# Mutating a helical minibinder against EspC

The target is excreted virulence factor EspC (type VII ESX diderm) from Haloechinothrix, possibly a single domain of it.

Target sequence: MGGYEAIIGEIRRRGEDAIDVGEATAKVELGEAAGGIAAAMPGSAETPGEAEQLSEHWEGVLRDLGRRVSSYGDDMVRAAERYEEEDEPAAENLRLHTPGPGGPV

Starting binder: MSVEDIFKKAKKQIKELLDKMVERIEEQYEDDDDDDEKKEAIKLVRDSVDDWSEALDDVYEKISELLS

The predicted pose of the binder on its target:
Amino acid sequence: MGGYEAIIGEIRRRGEDAIDVGEATAKVELGEAAGGIAAAMPGSAETPGEAEQLSEHWEGVLRDLGRRVSSYGDDMVRAAERYEEEDEPAAENLRLHTPGPGGPV
Amino acid sequence: MSVEDIFKKAKKQIKELLDKMVERIEEQYEDDDDDDEKKEAIKLVRDSVDDWSEALDDVYEKISELLS
Repeated sequence: MGGYEAIIGEIRRRGEDAIDVGEATAKVELGEAAGGIAAAMPGSAETPGEAEQLSEHWEGVLRDLGRRVSSYGDDMVRAAERYEEEDEPAAENLRLHTPGPGGPV
Repeated sequence: MSVEDIFKKAKKQIKELLDKMVERIEEQYEDDDDDDEKKEAIKLVRDSVDDWSEALDDVYEKISELLS
């Protein structure tokens, strides 16, 4: 019982960590650096566009990656929550019918 | 493609962009009108590329810690 609850808790925490990492990944902004490159090369129409396209491409790749990592984390949290819900009714029935502290672990 | 391969490719493309930008700056200032202007432009490009590289490194470290 106690080891099972600790495993579920760890799954939930790892899922929450994955959500946070995925959100941070999806928020990476490369556009300010592209603007700095444009400022360094006035009079070149081609170069600012290339820097902007590259930054947009990699922002898109990172956004996709971040969403995948967050979705994985969501699945882990939901799985942990389902296990916790399935266990709570059983634990409550034990307390109602066999009063006493916690029961064995 | 692995997460490591994604970040390696991003850094490679950023490095290639840097090399191209420096070449174009040197062509723009071929007359040596002001050597200080050329050096300043190159510094701006390098600083911008370093900012991109740092952002990518930070994210890669976070994902690597998650997977460890």

All structures and binding effects described here come from computation, and none has been measured.

The 68-residue binder lays two helices against the target. Helix 1 runs past target L62, L65, W58, L54 and M41, and its K20 and R24 form salt bridges with target E50. Helix 2 sets W52 among target L30, A33, A34, A51, L54 and S55, then continues toward target V21 and A18. Each variant is built on the reference, the best design so far, and compared with it.

## Q13R and I25L

Binder Q13 packs against target L54 and W58 and hydrogen-bonds to W58, while I25 touches target M41. The paired change decreases the binder's predicted affinity. L25 keeps its contact, but R13 only grazes its neighbors and loses the hydrogen bond, making it the likelier cause.

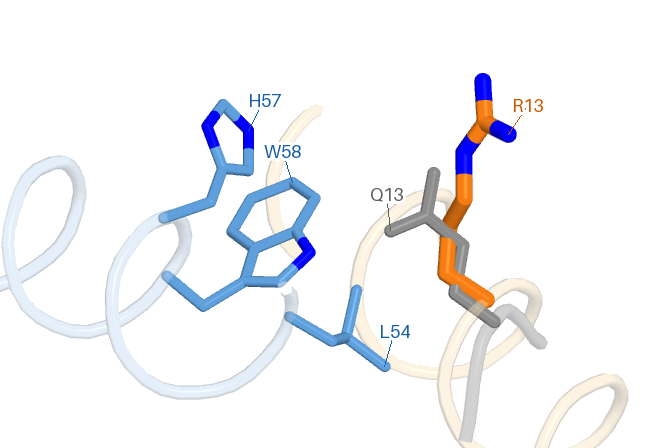
Q13R beside target L54, H57 and W58, with the old side chain gray, the new one orange and target residues blue. Each close-up shows one of several predicted models, with close polar atoms joined by dashes; a bond that most other predictions lack is treated as absent in the text.

## Q28R

Binder Q28 just brushes target P42. Predicted binding with Q28R holds about level. The arginine reaches target M41 and P42 and hydrogen-bonds to the P42 backbone, while binder V45 gains target I37. These additions bring no clear benefit, perhaps because position 28 lies at the interface's edge.

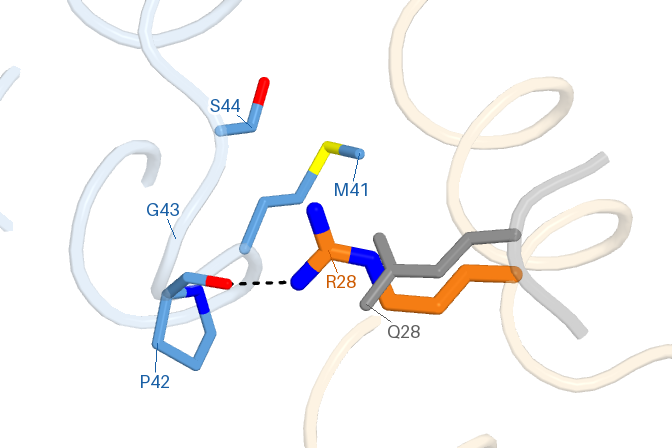
Q28R near target M41, P42, G43 and S44.

## Q13M and L17N

Binder Q13 hydrogen-bonds to target W58, and L17 packs against target A51 and L54. The variant is modelled as far looser than the reference. No reliable bound arrangement emerges. Methionine may be a poor substitute for a hydrogen-bonding amide, and asparagine may be too polar for leucine's place.

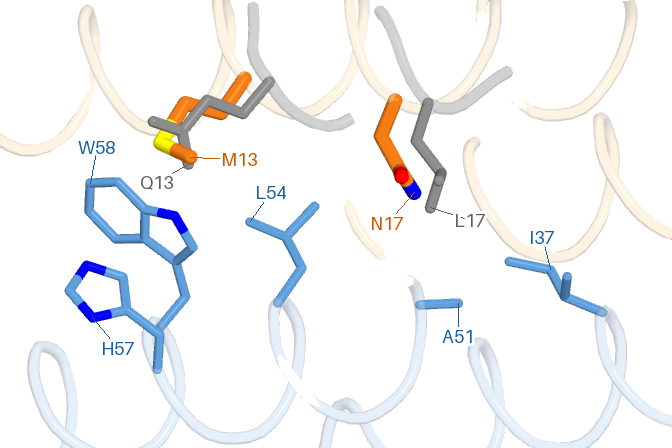
Q13M and L17N with target I37, A51, L54, H57 and W58.

## K9Y and Q13F

Binder K9 and Q13 both lie against target W58. Replacing them sharply decreases predicted affinity. Again the binder's placement is uncertain. Two new rings might crowd the tryptophan, and phenylalanine cannot supply glutamine's hydrogen bond.

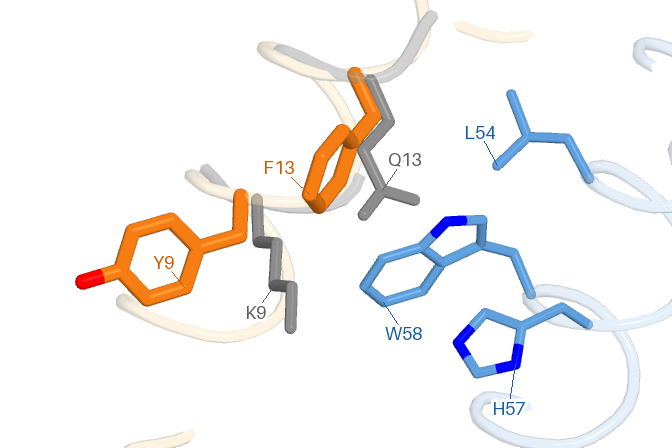
K9Y and Q13F with target L54, H57 and W58.

## M21Q

Binder M21 packs against target I37, M41 and T47. Predicted binding with M21Q improves greatly, and this variant becomes the reference. Glutamine retains M41 and T47 and adds a hydrogen bond to T47. Binder I14 and L17 now reach target I37, while S48 shifts from it to target G36. The amide probably helps by giving the threonine a polar partner on a side chain of similar length.

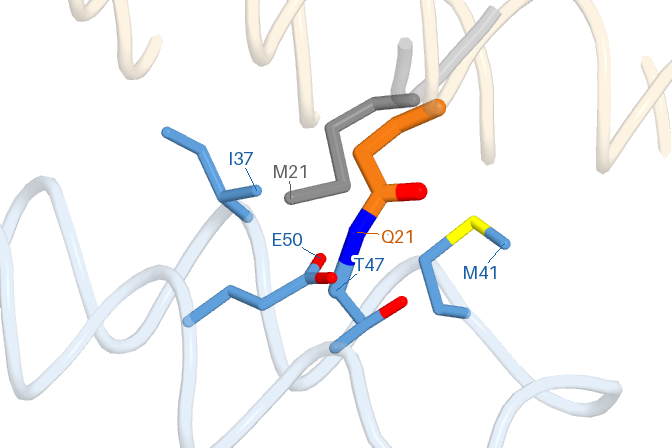
M21Q among target I37, M41, T47 and E50.

## Q13R

Binder Q13 still touches target L54 and hydrogen-bonds to W58. This variant is predicted to bind far more loosely than the reference. Arginine keeps only L54. With the mutation now isolated, the result suggests that glutamine's fit against W58 matters a great deal.

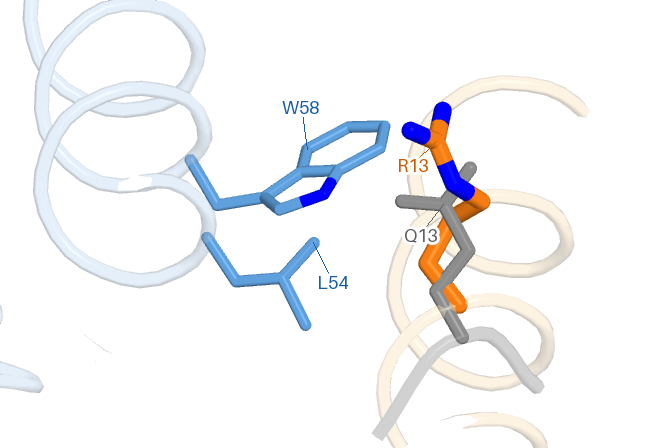
Q13R beside target L54 and W58.

## R24I

Binder R24 packs against target M41, hydrogen-bonds to T47 and forms a salt bridge with E50. R24I decreases the expected affinity. Isoleucine preserves the M41 contact but can make neither polar interaction, which likely explains the decline. Farther away, binder L67 loses target P101.

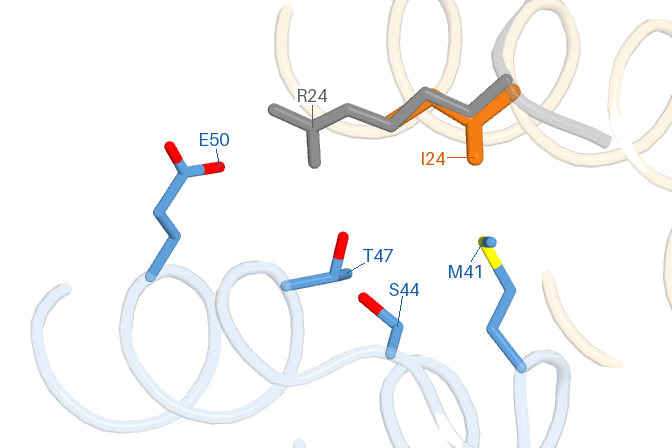
R24I with target M41, S44, T47 and E50.

## Q28F and W52I

Binder Q28 has no consistent partner, whereas W52 spans target L30, A33, L54, S55 and W58. Computed binding with the pair worsens. F28 gains target M41, but I52 retains only L30 and A33, and binder I14 and V59 lose contacts too. Isoleucine is probably too small to fill tryptophan's space, though its effect is not isolated.

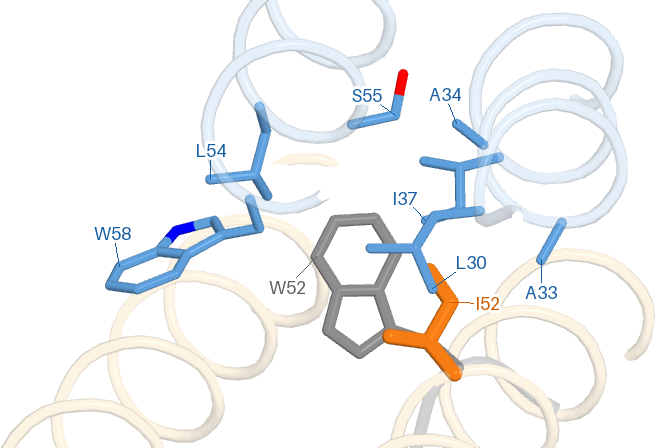
W52I among target L30, A33, A34, I37, L54, S55 and W58.

## L44F and K62M

Binder L44 rests on target G36, A39 and A40, and K62 on target V21. The variant is predicted to be much looser than the reference. F44 touches the same residues, M62 moves to target A24, and binder I14 loses target I37. These modest shifts do not explain so large a drop.

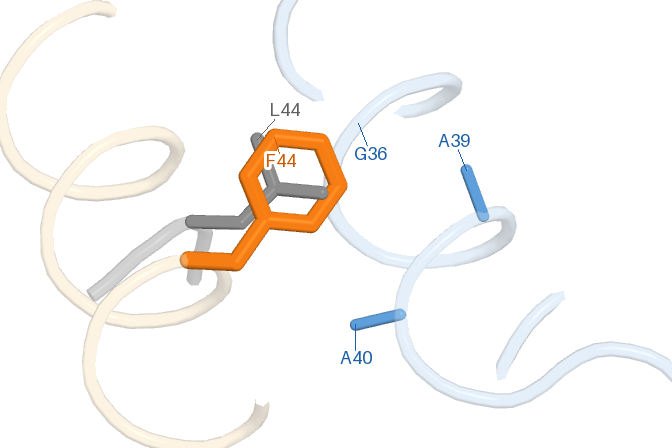
L44F against target G36, A39 and A40.

## K20R and R24K

Binder K20 and R24 both pair with target E50, and R24 also hydrogen-bonds to target T47. Swapping them decreases predicted affinity. Both salt bridges survive, but the T47 bond disappears and several packing contacts elsewhere are lost. As with R24I, the missing bond may matter, since charge alone appears insufficient.

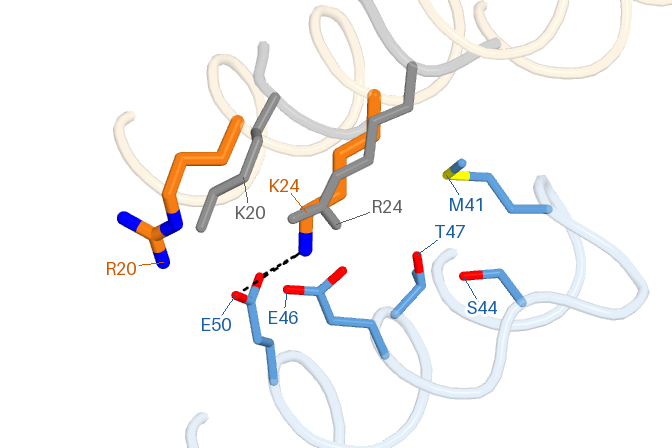
K20R and R24K with target M41, S44, E46, T47 and E50.

## L17M and L44K

Binder L17 touches target I37, E50, A51 and L54, while L44 covers target G36, A39 and A40. Modelled binding improves, and both mutations enter the reference. M17 keeps only E50 and L54, and K44 only A40. Elsewhere, binder V45 gains target M41, S48 regains target I37 and W52 hydrogen-bonds to the target L30 backbone, while other contacts lapse. The flexible side chains may let the helices settle better, but neither can be credited alone.

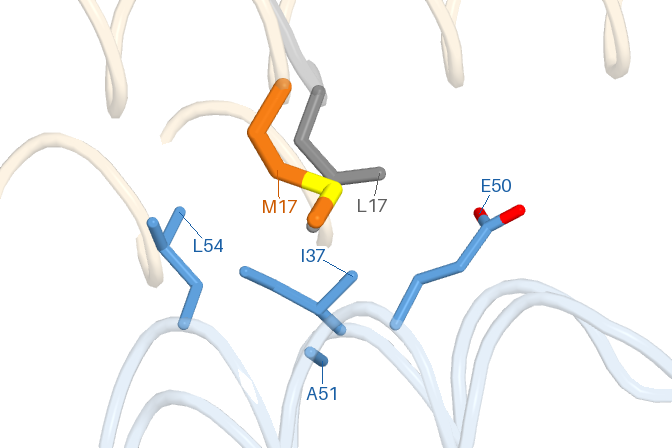
L17M with target I37, E50, A51 and L54.

## M17L and Q21F

Binder M17 touches target E50 and L54, and Q21 hydrogen-bonds to target T47. The variant is computed to be far looser than the reference. L17 keeps only L54, while F21 packs against target I37, M41, T47 and E50 without the hydrogen bond. Leucine worked alongside Q21 earlier, so suspicion falls on the ring, which may shield polar groups it cannot satisfy.

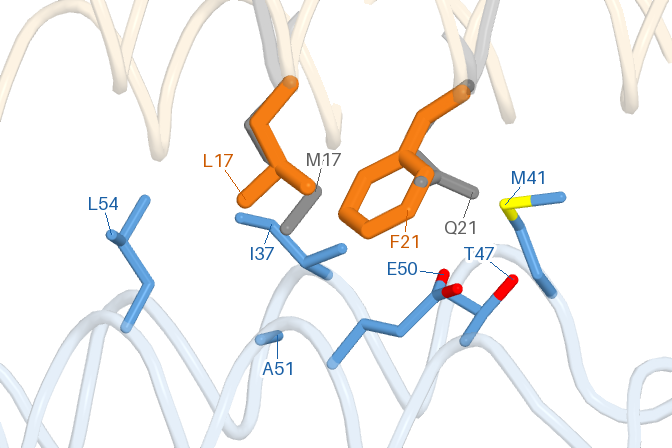
M17L and Q21F with target I37, M41, T47, E50, A51 and L54.

## A10V and D51I

Binder A10 sits against target W58, and D51 grazes target A33. Together the mutations greatly decrease predicted affinity. V10 still touches W58 and I51 now packs on A33, so the contacts give no explanation. Crowding at W58 is possible, as is the lower helix preference of these branched residues relative to alanine.

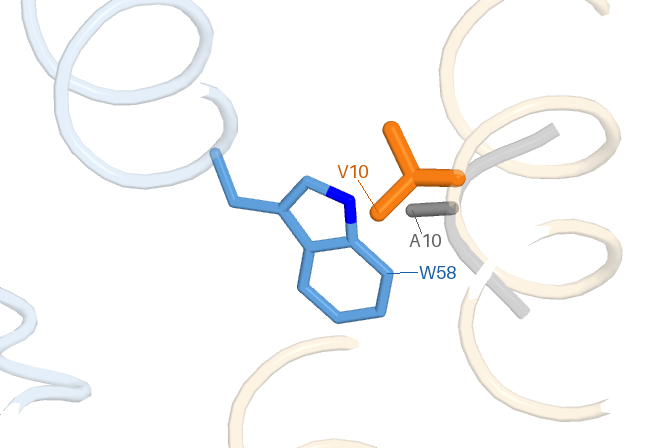
A10V against target W58.

## D51G and L66E

Binder D51 has only marginal contact with target A33. L66 packs against target D17 and A18, and its backbone hydrogen-bonds to target R14. Expected binding worsens markedly. E66 keeps those contacts and adds target V21, but brings a negative charge close to D17. G51 has no stable partner, and binder K44 and W52 each lose an interaction. Charge repulsion and a helix loosened by glycine are both plausible causes.

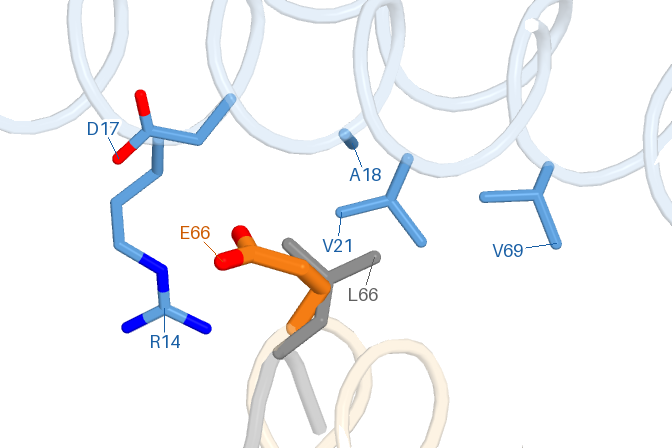
L66E near target R14, D17, A18, V21 and V69.

## I63A and S68I

Binder I63 packs against target L65, and the terminal S68 lightly touches target R14. The variant is predicted to be far looser than the reference. A63 merely brushes target V21, I68 finds no lasting partner, and contacts along helix 2 rearrange. Alanine may leave too little hydrophobic bulk, although the two effects cannot be separated.

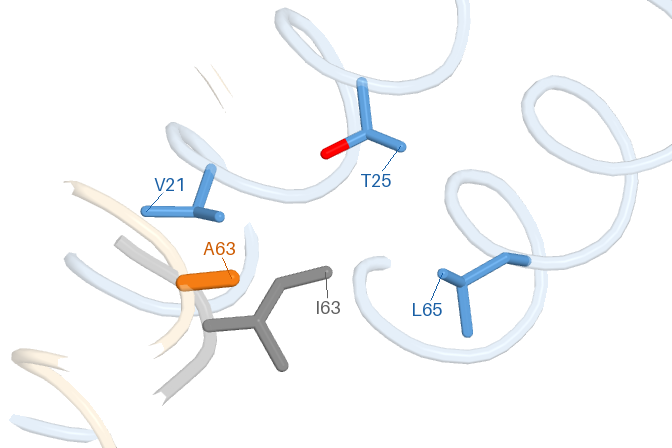
I63A with target V21, T25 and L65.

## I63V and L66V

Binder I63 meets target L65, while L66 touches target D17 and A18 and makes a backbone hydrogen bond to R14. The two mutations increase predicted affinity and are carried into the reference. V63 only skims target V21, T25 and V69, so the L65 contact appears dispensable. V66 loses the R14 bond but adds target V21. Binder Q21, V45 and V49 gain packing on target M41, A40 and I37 respectively, while S48 and W52 each lose an interaction. Moderately smaller side chains may seat helix 2 better.

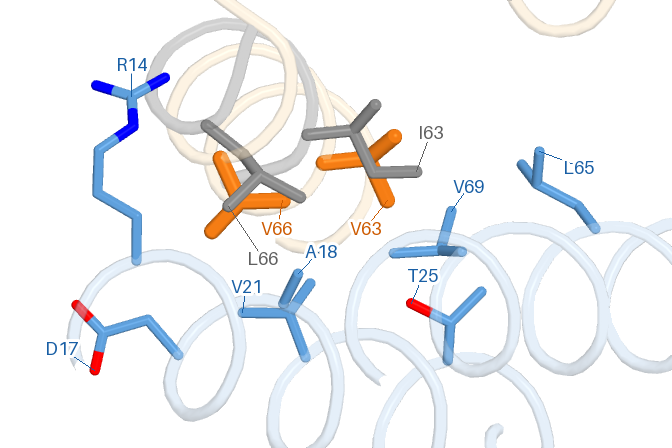
I63V and L66V with target R14, D17, A18, V21, T25, L65 and V69.

## Q28K and S68D

Binder Q28 grazes target G43 and S44, and S68 makes a backbone hydrogen bond to target R14. Predicted binding holds roughly steady, and the reference stays. K28 hydrogen-bonds to the target P42 backbone, while D68 scarcely reaches R14. The changes may cancel, or both may be too peripheral to matter.

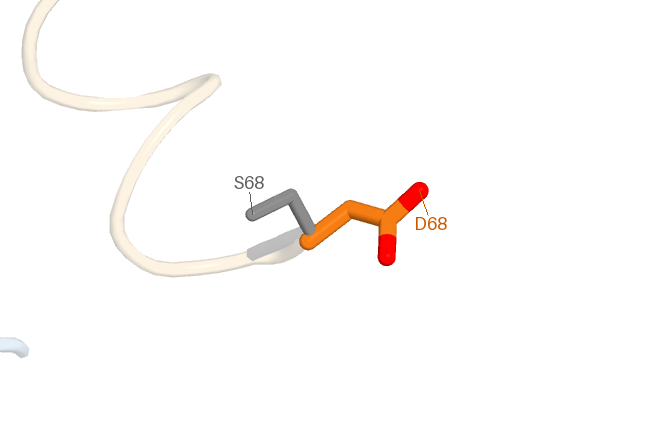
S68D, with no target residue close enough to draw.

## The best design

The best design carries L17M, M21Q, L44K, I63V and L66V. It is predicted to bind far better than the start, with a confidently modelled interface.

Final binder: MSVEDIFKKAKKQIKEMLDKQVERIEEQYEDDDDDDEKKEAIKKVRDSVDDWSEALDDVYEKVSEVLS

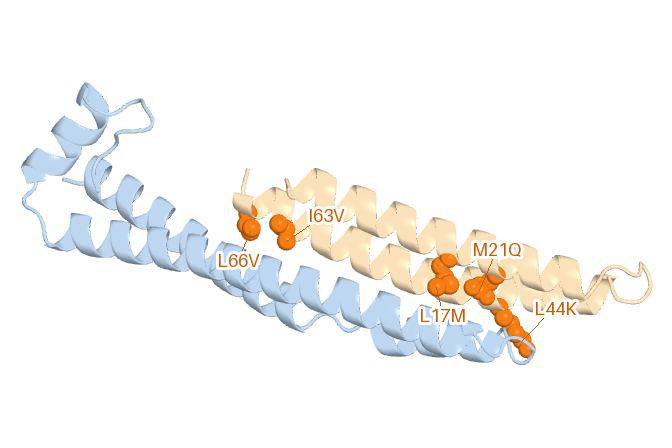
The final complex, with the target pale blue, the binder pale orange and side chains that differ from the start as orange spheres.

## What this target wants

The predictions favor specific polar partners along binder helix 1. The firmest evidence, from single mutations, supports Q13 against target W58, Q21 hydrogen-bonding to target T47, and R24 engaging both target T47 and E50. Binder K20 supplies a second salt bridge to E50.

Paired mutations suggest the rest more tentatively: a small residue at binder position 10, methionine at 17 together with lysine at 44, tryptophan at 52 between target L30 and L54, and valines at 63 and 66 near target V21. Position 28 tolerates arginine or lysine without clear gain.

The predictions disfavor replacing Q13 or R24. Aromatic rings at binder positions 9, 21 or 44, glycine or isoleucine at 51, alanine at 63 and an acid facing target D17 also warrant caution, though each appears only alongside another mutation. Throughout, matching side-chain size and hydrogen bonding to the target seems to matter more than adding contacts.